# Mutating an antibody Fv against a DUF3081 family protein

The surface covered by the antibody in this study combines a helical face of a DUF3081 family protein with neighbouring loops and strands, and it mixes charged, aromatic and aliphatic side chains. All structures and binding changes described here are computed predictions, not laboratory measurements.

Target sequence: MDNKLTIKEFLRVFDCVRSSGKLLDNRYVLDEISAWHDYDGYTCWLGYKDVTVTLMFHGSLKIEFDKSSNYSDFTNQCLAMITANHSVKES

Starting Fv: VH: QVQLKESGPGLVQPSQTLSLTCTVSGFSLTRNTVNWVRQATGRGLEWMGGVYSTGGAAYNSALKSRLTITRDTSKSQVFLKMHSLQSEDTATYYCARVKAVGRPFRVIFYAWGQGTTVTVSS VL: DIQMTQSPASLSASLGETVTIECRASEDILDGLAWYQQKPGKSPQLLIYNADTLETGVPSRFSGSGSGTQYSLKINSLQSEDVASYFCQHSWDIDATFGGGTKLELK

Computed backbone of the complex, before any changes:
């Protein structure tokens, strides 16, 4: 992966954090990745250190960070989380 | 009690602009999303677009070049404008409220207006 | 765009029969599937959302199932008031795409 999540990857991480994470301050957190959404569920976020990724309507991702190393760590953790959670089915 | 009601002209000429109003009651547009869906006679449903609780709008890519959806939250109204009408735009136009289900990107229409029929005819 | 393919386009059945309507998505929609009923001359009404959750007030003879790209609506013990068109719709992302519909009639 070249450091840009797809919308499907974003949503898979979001689902993993919501289902397996702990609720802290109205956000779910798993492995330092936080997930939250607005009232309607049409805007949702993933957070990690200074990284905030916003999934906006029409499926565009807005990526904000100060340190690019934090964004690289974030994407690597997201991919690892997807791989770990989606390999449960052994066939 | 949640209600949505569409209003506008029943007959419009080709190339003209369609203007429809959806008047809502029983809920706030600042906390709820309303979309427009249309249905040509004997055909399926086509999502057109909507205005979200944040005030942003989204459109079906096939329609977005000629479609604008706006709202006036103080009047509890959502508006649809579509220019360059053609006979293929003849349909019943519905506005509908999106259900909040606690999971992102579940766009589900649980409360519908009665619809307003628009005929595009010379 | 996610394409929704619904089958059959029309269906005739007798009172008391069980009918099944199918809906296929062009890609995985993560159980983001809704079913609507539209009786003649009326607006659509929500039946089922999240693939298998009945909306409030919907009779228990309606059920939804499926996952991934394949989903079904089942009507057990068909009643005369079930004469309608039925539409599936993905609710996986911001846009909403409907299936082509199934017109259900009594024999």
């Amino acid at each position: 992966m070249d450091n840009k999540l797809t919308i499907k990857e974003f949503l898979r991480v979001f689902d993993c954090v919501r289902s397996s994470g702990k609720l802290l301050d109205n956000r779910y957190v798993l492995d330092e990745i936080s997930a939250w959404h607005d009232y309607d569920g049409y805007t949702c976020w993933l957070g990690y250190k200074d990284v905030t990724v916003t999934l906006m309507f029409h499926g565009s991702l807005k990526i904000e960070f100060d340190k690019s190393s934090n964004y690289s760590d974030f994407t690597n953790q997201c991919l690892a989380m997807i791989t770990a959670n989606h390999s449960v089915k052994e066939s | 009690q949640v209600q949505l009601k569409e209003s506008g002209p029943g007959l419009v000429q080709p190339s003209q602009t369609l203007s429809l109003t959806c008047t809502v009651s029983g809920f706030s547009l600042t906390r709820n999303t309303v979309n427009w869906v249309r249905q040509a006679t004997g055909r399926g449903l086509e999502w057109m677009g909507g205005v979200y609780s944040t005030g942003g709008a989204a459109y079906n890519s096939a329609l977005k070049s000629r479609l604008t959806i706006t709202r006036d939250t103080s009047k509890s109204q959502v508006f649809l404008k579509m220019h360059s009408l053609q006979s293929e735009d003849t349909a019943t136009y519905y506005c509908a409220r999106v259900k909040a289900v606690g999971r992102p990107f579940r766009v589900i229409f649980y409360a519908w207006g009665q619809g307003t029929t628009v005929t595009v005819s010379s | 765009d996610i394409q929704m393919t619904q089958s059959p386009a029309s269906l005739s059945a007798s009172l008391g029969e069980t009918v099944t309507i199918e809906c296929r998505a062009s890609e995985d929609i993560l159980d983001g599937l809704a079913w609507y009923q539209q009786k003649p001359g009326k607006s659509p009404q929500l039946l089922i959302y999240n693939a298998d959750t009945l909306e409030t007030g919907v009779p228990s003879r309606f059920s939804g199932s499926g996952s991934g790209t394949q989903y079904s609506l089942k009507i057990n013990s068909l009643q005369s008031e079930d004469v309608a068109s039925y539409f599936c719709q993905h609710s996986w992302d911001i846009d909403a795409t409907f299936g082509g519909g199934t017109k259900l009639e009594l024999k």

Numbering runs sequentially along each chain and follows no antibody convention. Each variant is built on, and compared with, the best design so far, called the reference. Its mutations are carried forward only if it replaces that reference. The starting Fv has no reliably predicted position on the target.

## 1. Heavy-chain V98M

V98M lengthens a hydrophobic side chain in CDR-H3, where no contacts can be assigned to the valine. With V98M, the binder is predicted to bind the target less tightly. The complex remains poorly defined and offers no explanation, and the starting Fv stays the reference.

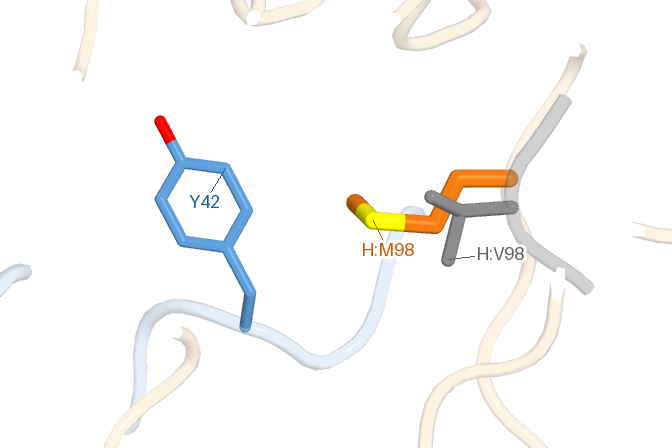
Heavy-chain V98M near target Y42, with the old side chain in gray, the new one in orange and target residues in blue. Here and below, any dashes link polar atoms that lie close in one sampled model; the text counts only contacts that most of the models share.

## 2. Heavy-chain R31I, S53N and F105W

These mutations remove a charge from CDR-H1, add an amide to CDR-H2 and enlarge a ring in CDR-H3, all at positions whose partners are unknown. The variant is expected to lose affinity for the target. It finds no dependable orientation either, so the loss cannot be traced to any contact.

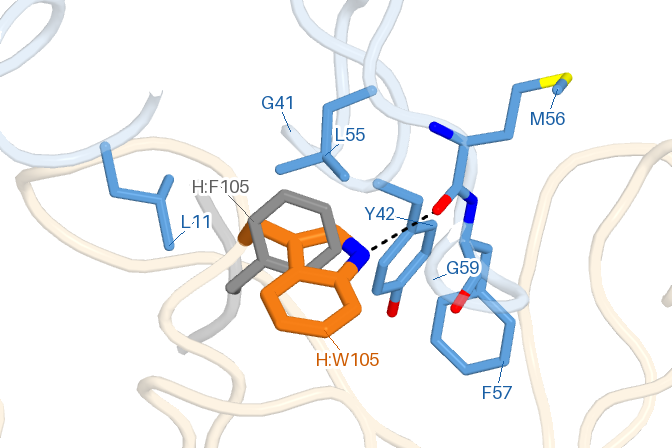
Heavy-chain F105W with target L11, G41, Y42, L55 and F57.

## 3. Heavy-chain A57T

A57T adds a hydroxyl and a methyl group to a CDR-H2 alanine with no assignable contacts. The modelled interaction gains strength, and this variant becomes the reference. A defined complex now emerges, although heavy-chain T57 only grazes target F57. So slight a contact does not explain the gain, which may arise indirectly through the shape of the loop.

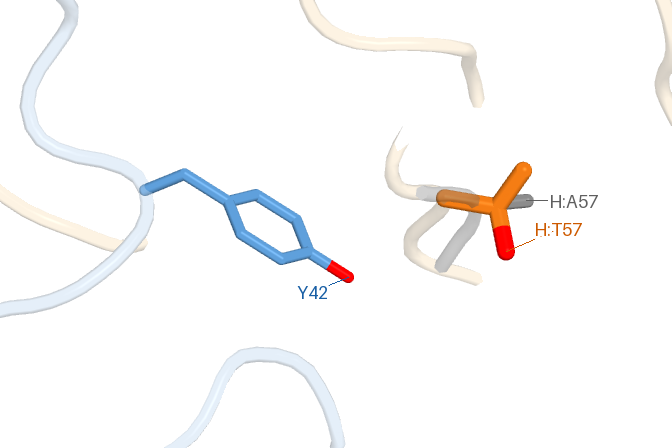
Heavy-chain A57T near target Y42, with the old binder laid onto the new pose.

## 4. Heavy-chain Y52I, S53K and T54G

In CDR-H2, Y52 rests against target Y42, S53 hydrogen-bonds to target D40, and T54 brushes both. Given Y52I, S53K and T54G, the binder is predicted to bind worse. The defined binding mode disappears, even though a lysine might seem to suit the nearby aspartate. Lost ring packing is one possible cause, but the three mutations cannot be separated.

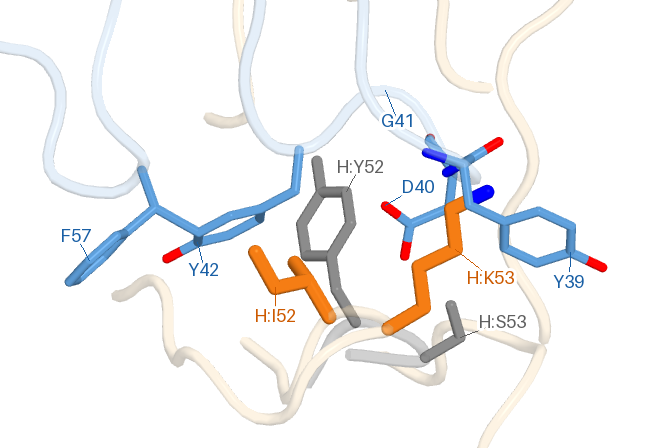
Heavy-chain S53K and Y52I, laid onto the earlier pose, with target Y39, D40, Y42 and F57.

## 5. Heavy-chain T54S and R103A

T54S trims a residue at the margin of target D40 and Y42. R103A truncates a CDR-H3 arginine that lies along target L11, F14 and D15 and forms a salt bridge with D15. For this binder, the computed association is disfavored relative to the reference. No reliable complex remains. The arginine, having more contacts to lose, is the likelier cause, although it is not tested alone here.

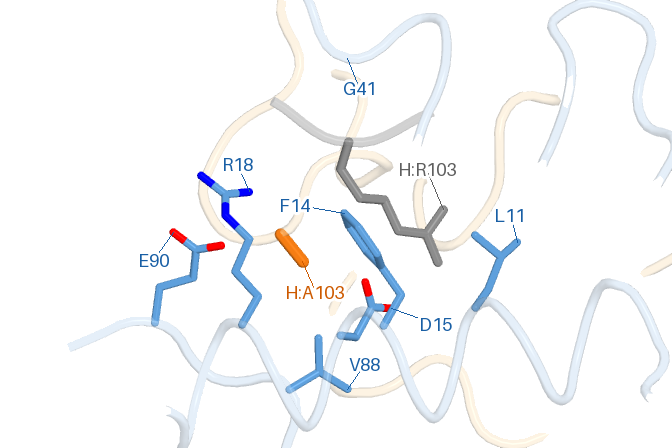
Heavy-chain R103A, laid onto the earlier pose, with target L11, F14, D15 and R18.

## 6. Heavy-chain S53T and G102T with light-chain D28E

Heavy-chain S53 hydrogen-bonds to target D40, and G102 in CDR-H3 does so through its backbone to target R18. Light-chain D28, in CDR-L1, skims target R12. If S53T, G102T and D28E were made, binding would be expected to be compromised. The Fv's placement becomes uncertain. Branched threonines may fit these loops poorly, but no single mutation can be blamed.

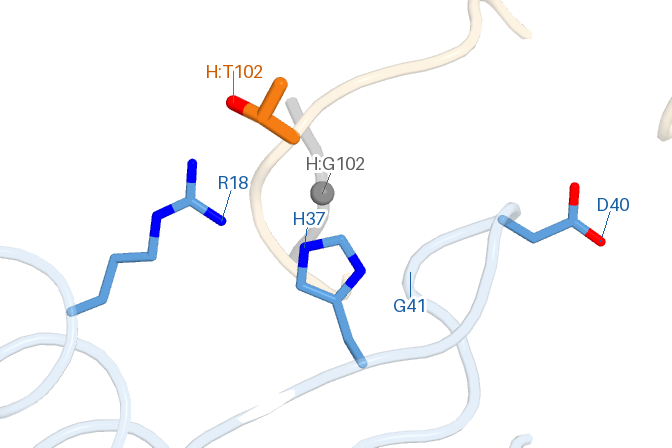
Heavy-chain G102T with target R18, H37, D40 and G41.

## 7. Heavy-chain S53L

S53L exchanges the hydroxyl that bonds to target D40 for a larger, nonpolar group. With S53L, the binder appears in the model to bind less tightly. The complex is no longer well defined, suggesting that in this reference leucine does not repay the lost hydrogen bond.

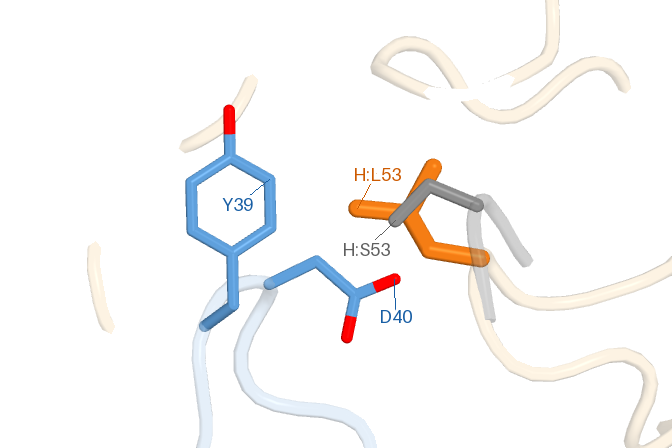
Heavy-chain S53L, laid onto the earlier pose, with target Y39 and D40.

## 8. Heavy-chain G102E

G102E places an acid on the glycine whose backbone bonds to target R18. The G102E variant is predicted to lose affinity. Despite the complementary charges, it settles in no clear position. Perhaps the loop, as arranged in this reference, cannot present a glutamate to the arginine.

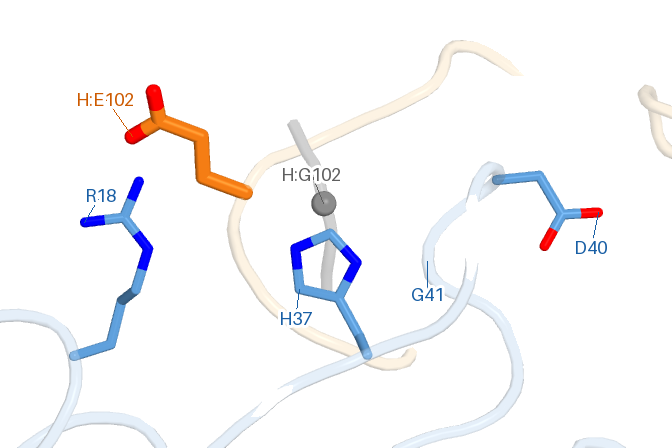
Heavy-chain G102E with target R18, H37, D40 and G41.

## 9. Heavy-chain P104R with light-chain D31N and D93L

Heavy-chain P104 nestles against target G41, Y42, C44 and L55. Light-chain D31 lightly touches target S87 and K89, while D93 in CDR-L3 forms a salt bridge with target K8. With P104R, D31N and D93L, the modelled interaction loses a great deal of strength against the reference. No dependable complex survives. Putting a long cation into a largely nonpolar site and removing acids near target lysines could both contribute.

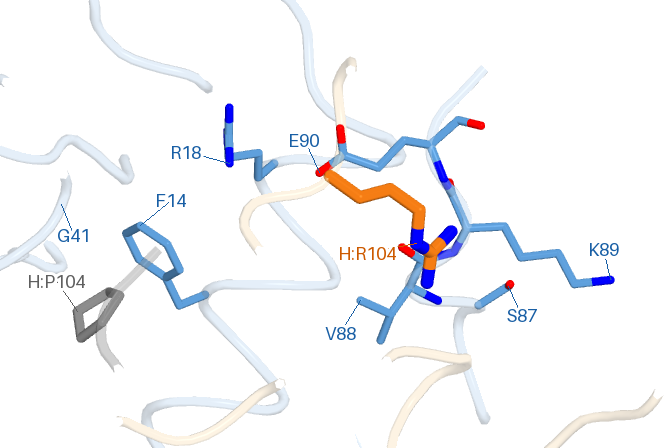
Heavy-chain P104R, laid onto the earlier pose, with target F14, R18 and G41.

## 10. Heavy-chain G102N

G102N adds a neutral amide where glycine offers target R18 only a backbone hydrogen bond. Given G102N, the binder is expected to bind about as well as before, so the reference stands.

The asparagine keeps that bond, leans on R18 and hydrogen-bonds to target H37. The Fv also shifts: heavy-chain A58, P104 and F105 gain packing on target F57, F14 and Y42, respectively. Meanwhile heavy-chain V101 loses its backbone bond to R18, and R103 leaves target L11 and F14. Gains and losses seem to cancel, and the position evidently has room for a side chain.

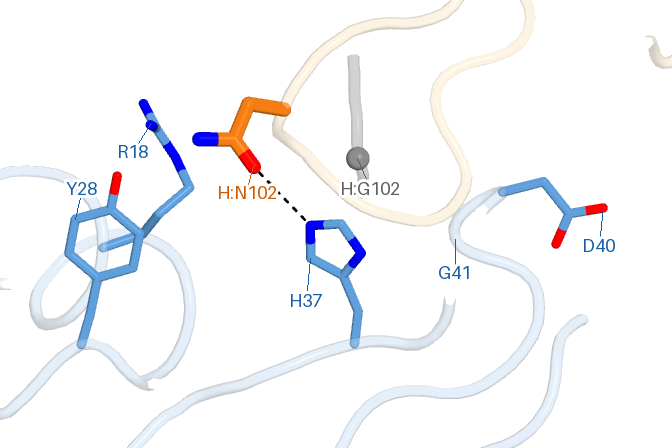
Heavy-chain G102N with target R18, Y28, H37 and D40.

## 11. Heavy-chain S53L and R103A

This pair removes the serine's hydrogen bond to target D40 along with the arginine's packing and its salt bridge to target D15. The predicted association is strongly disfavored relative to the reference. The binding mode is again unresolved. Because the drop exceeds that of S53L alone, R103A appears to carry a cost of its own.

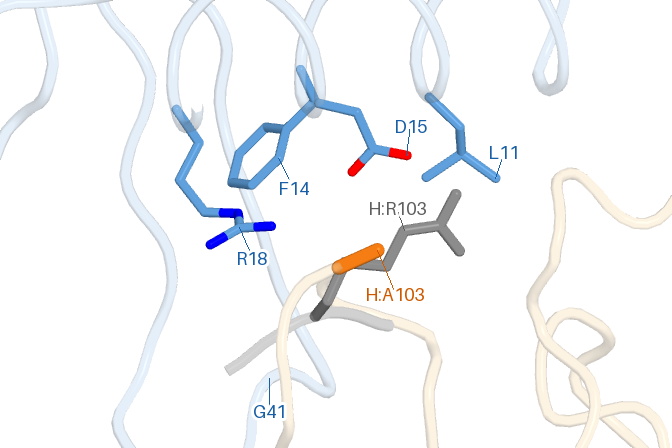
Heavy-chain R103A with target L11, F14, D15 and R18.

## 12. Heavy-chain Y52G, R103G and P104H

Y52 packs against target Y42, R103 against the helix around target D15, and P104 against target G41, Y42, C44 and L55. If Y52G, R103G and P104H were made, modelled binding would probably be compromised. The Fv cannot be placed with confidence. The glycines remove packing surface and, together with the loss of proline, may loosen the loops.

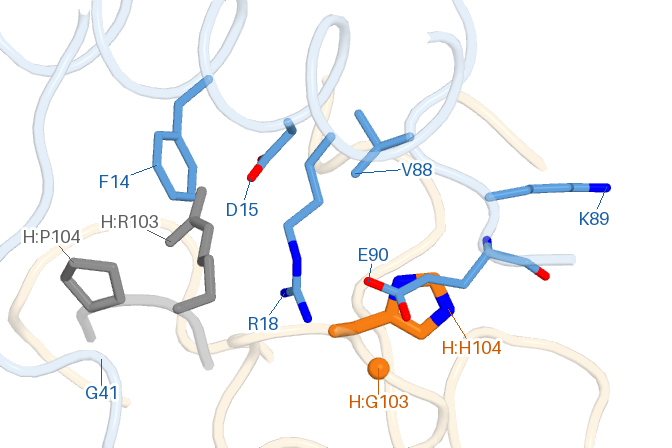
Heavy-chain R103G and P104H, laid onto the earlier pose, with target F14, D15, R18 and G41.

## 13. Heavy-chain S53L, V101T and F105R

S53 hydrogen-bonds to target D40, the V101 backbone bonds to target R18, and F105 lies against target L11, L55 and G59. With S53L, V101T and F105R, the binder is predicted to bind more tightly, and all three enter the new reference.

The Fv moves on the target. Heavy-chain R105 hydrogen-bonds to the backbone of target Y42, M56 and F57, pairs its own backbone with that of G41, and packs against Y42 and L55. Heavy-chain L53 rests on target Y39 and D40, with a backbone bond to D40, whereas T101 has no persistent partner. Heavy-chain P104 trades target L55 for F14, and R103 withdraws from target L11 and F14. New backbone hydrogen bonds link heavy-chain R106 to target Y42 and light-chain D28 to target K8.

Arginine can donate hydrogen bonds to backbone carbonyls, which phenylalanine cannot, so F105R is a plausible but unproven source of the gain. S53L, unfavorable alone, evidently depends on its context.

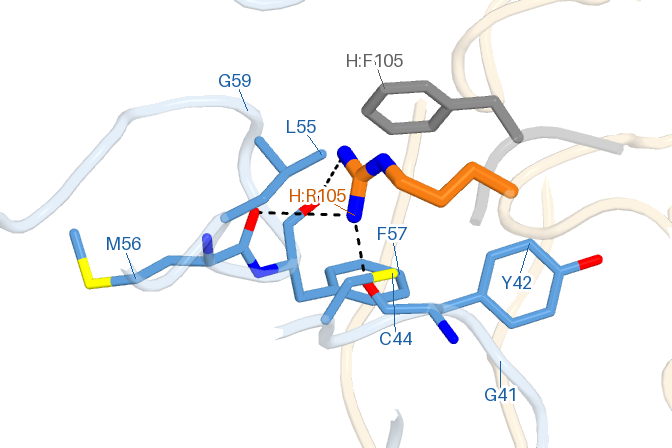
Heavy-chain F105R with target G41, Y42, L55, M56 and F57.

## 14. Heavy-chain Y52F and T54S

Y52 now packs against target Y42 and F57, while T54 only brushes target D38 and D40. The Y52F and T54S variant is expected to gain affinity, and it becomes the reference. Heavy-chain F52 keeps both aromatic partners, and S54 grazes target D40 and F57. These similar contacts leave the gain unexplained, although they suggest that position 52 uses its ring and can spare the hydroxyl.

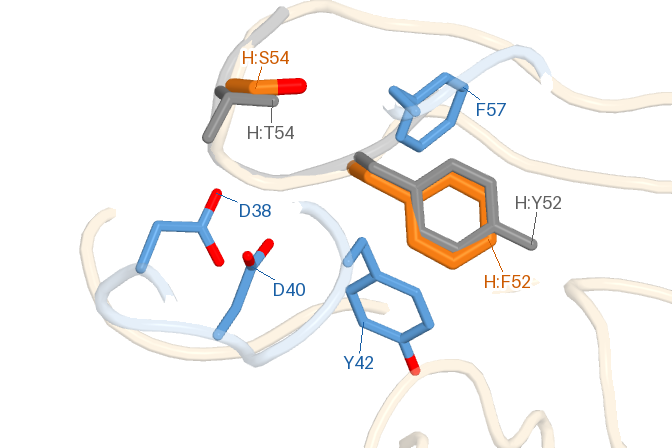
Heavy-chain Y52F and T54S with target D38, D40, Y42 and F57.

## 15. Heavy-chain R103N

R103N shortens and neutralizes an arginine that, in this reference, makes only glancing contact with target D15. The computed interaction loses much of its strength against the reference. The defined complex is lost, which so light a contact does not explain. The arginine may provide longer-range attraction to D15 or support the conformation of CDR-H3.

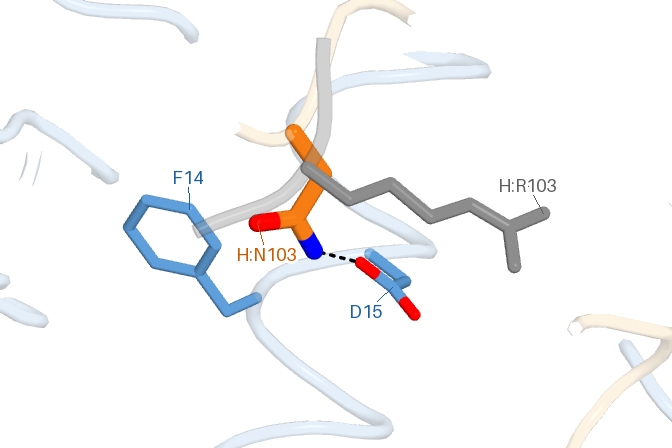
Heavy-chain R103N with target F14 and D15.

## 16. Heavy-chain G56N and G102E

G56 in CDR-H2 skims target F57, and G102 now only skims target R18. Given G56N and G102E, the binder is predicted to bind better, and both mutations are retained.

Heavy-chain N56 packs against F57 and hydrogen-bonds to target H58, while E102 lies along R18 and forms a salt bridge with it. Heavy-chain A58 and P104 gain packing on target F57 and G41, respectively. Against this, heavy-chain R31 leaves target Y39, and R103 approaches the like charge of R18. Either mutation could account for the gain. Since G102E was unfavorable in variant 8, the intervening shift or the accompanying N56 may be what lets the glutamate engage.

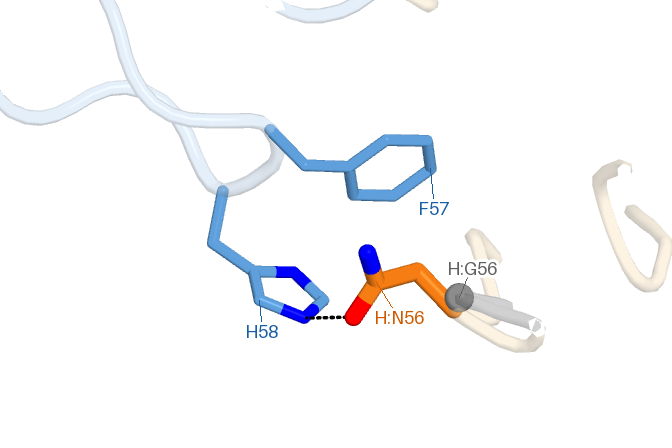
Heavy-chain G56N with target F57 and H58.

## What the predictions favor

Variant 16 is the best design overall, with a confidently modelled interface and far better predicted binding than the start. It carries heavy-chain Y52F, S53L, T54S, G56N, A57T, V101T, G102E and F105R.

Final Fv: VH: QVQLKESGPGLVQPSQTLSLTCTVSGFSLTRNTVNWVRQATGRGLEWMGGVFLSGNTAYNSALKSRLTITRDTSKSQVFLKMHSLQSEDTATYYCARVKATERPRRVIFYAWGQGTTVTVSS VL: DIQMTQSPASLSASLGETVTIECRASEDILDGLAWYQQKPGKSPQLLIYNADTLETGVPSRFSGSGSGTQYSLKINSLQSEDVASYFCQHSWDIDATFGGGTKLELK

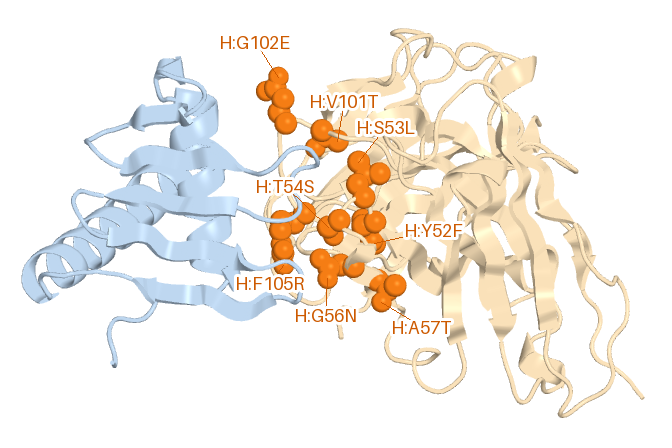
The final complex, with the target in pale blue, the binder in pale orange and side chains that differ from the start as orange spheres.

In CDR-H3, the predictions favor arginine at heavy-chain 105, reaching the target backbone at Y42, M56 and F57, and a compact proline at 104 against target F14, G41 and C44. They also favor arginine at 103, opposite target D15, and in the final arrangement an acid at 102, opposite target R18.

In CDR-H2, target Y42 and F57 suit an aromatic ring at heavy-chain 52, and target H58 suits an amide at 56. Leucine at 53 covers target Y39, while threonine at 57 helps for reasons the contacts do not reveal.

The unchanged light chain pairs its acids E27, D28 and D31 with target K8, R12 and K89, respectively. Its hydrophobic L30 and W92 cover target K8 and L11, and its I94 meets target Y42 and F57. None of these roles is tested individually.

The clearest change to avoid is replacing heavy-chain R103, since every such variant is predicted to bind worse. Removing the ring at heavy-chain 52, replacing heavy-chain P104 and neutralizing light-chain acids also look unfavorable, although they are seen only in combinations. Heavy-chain S53L and G102E should not be assumed to transfer alone, because each is favored only alongside other mutations.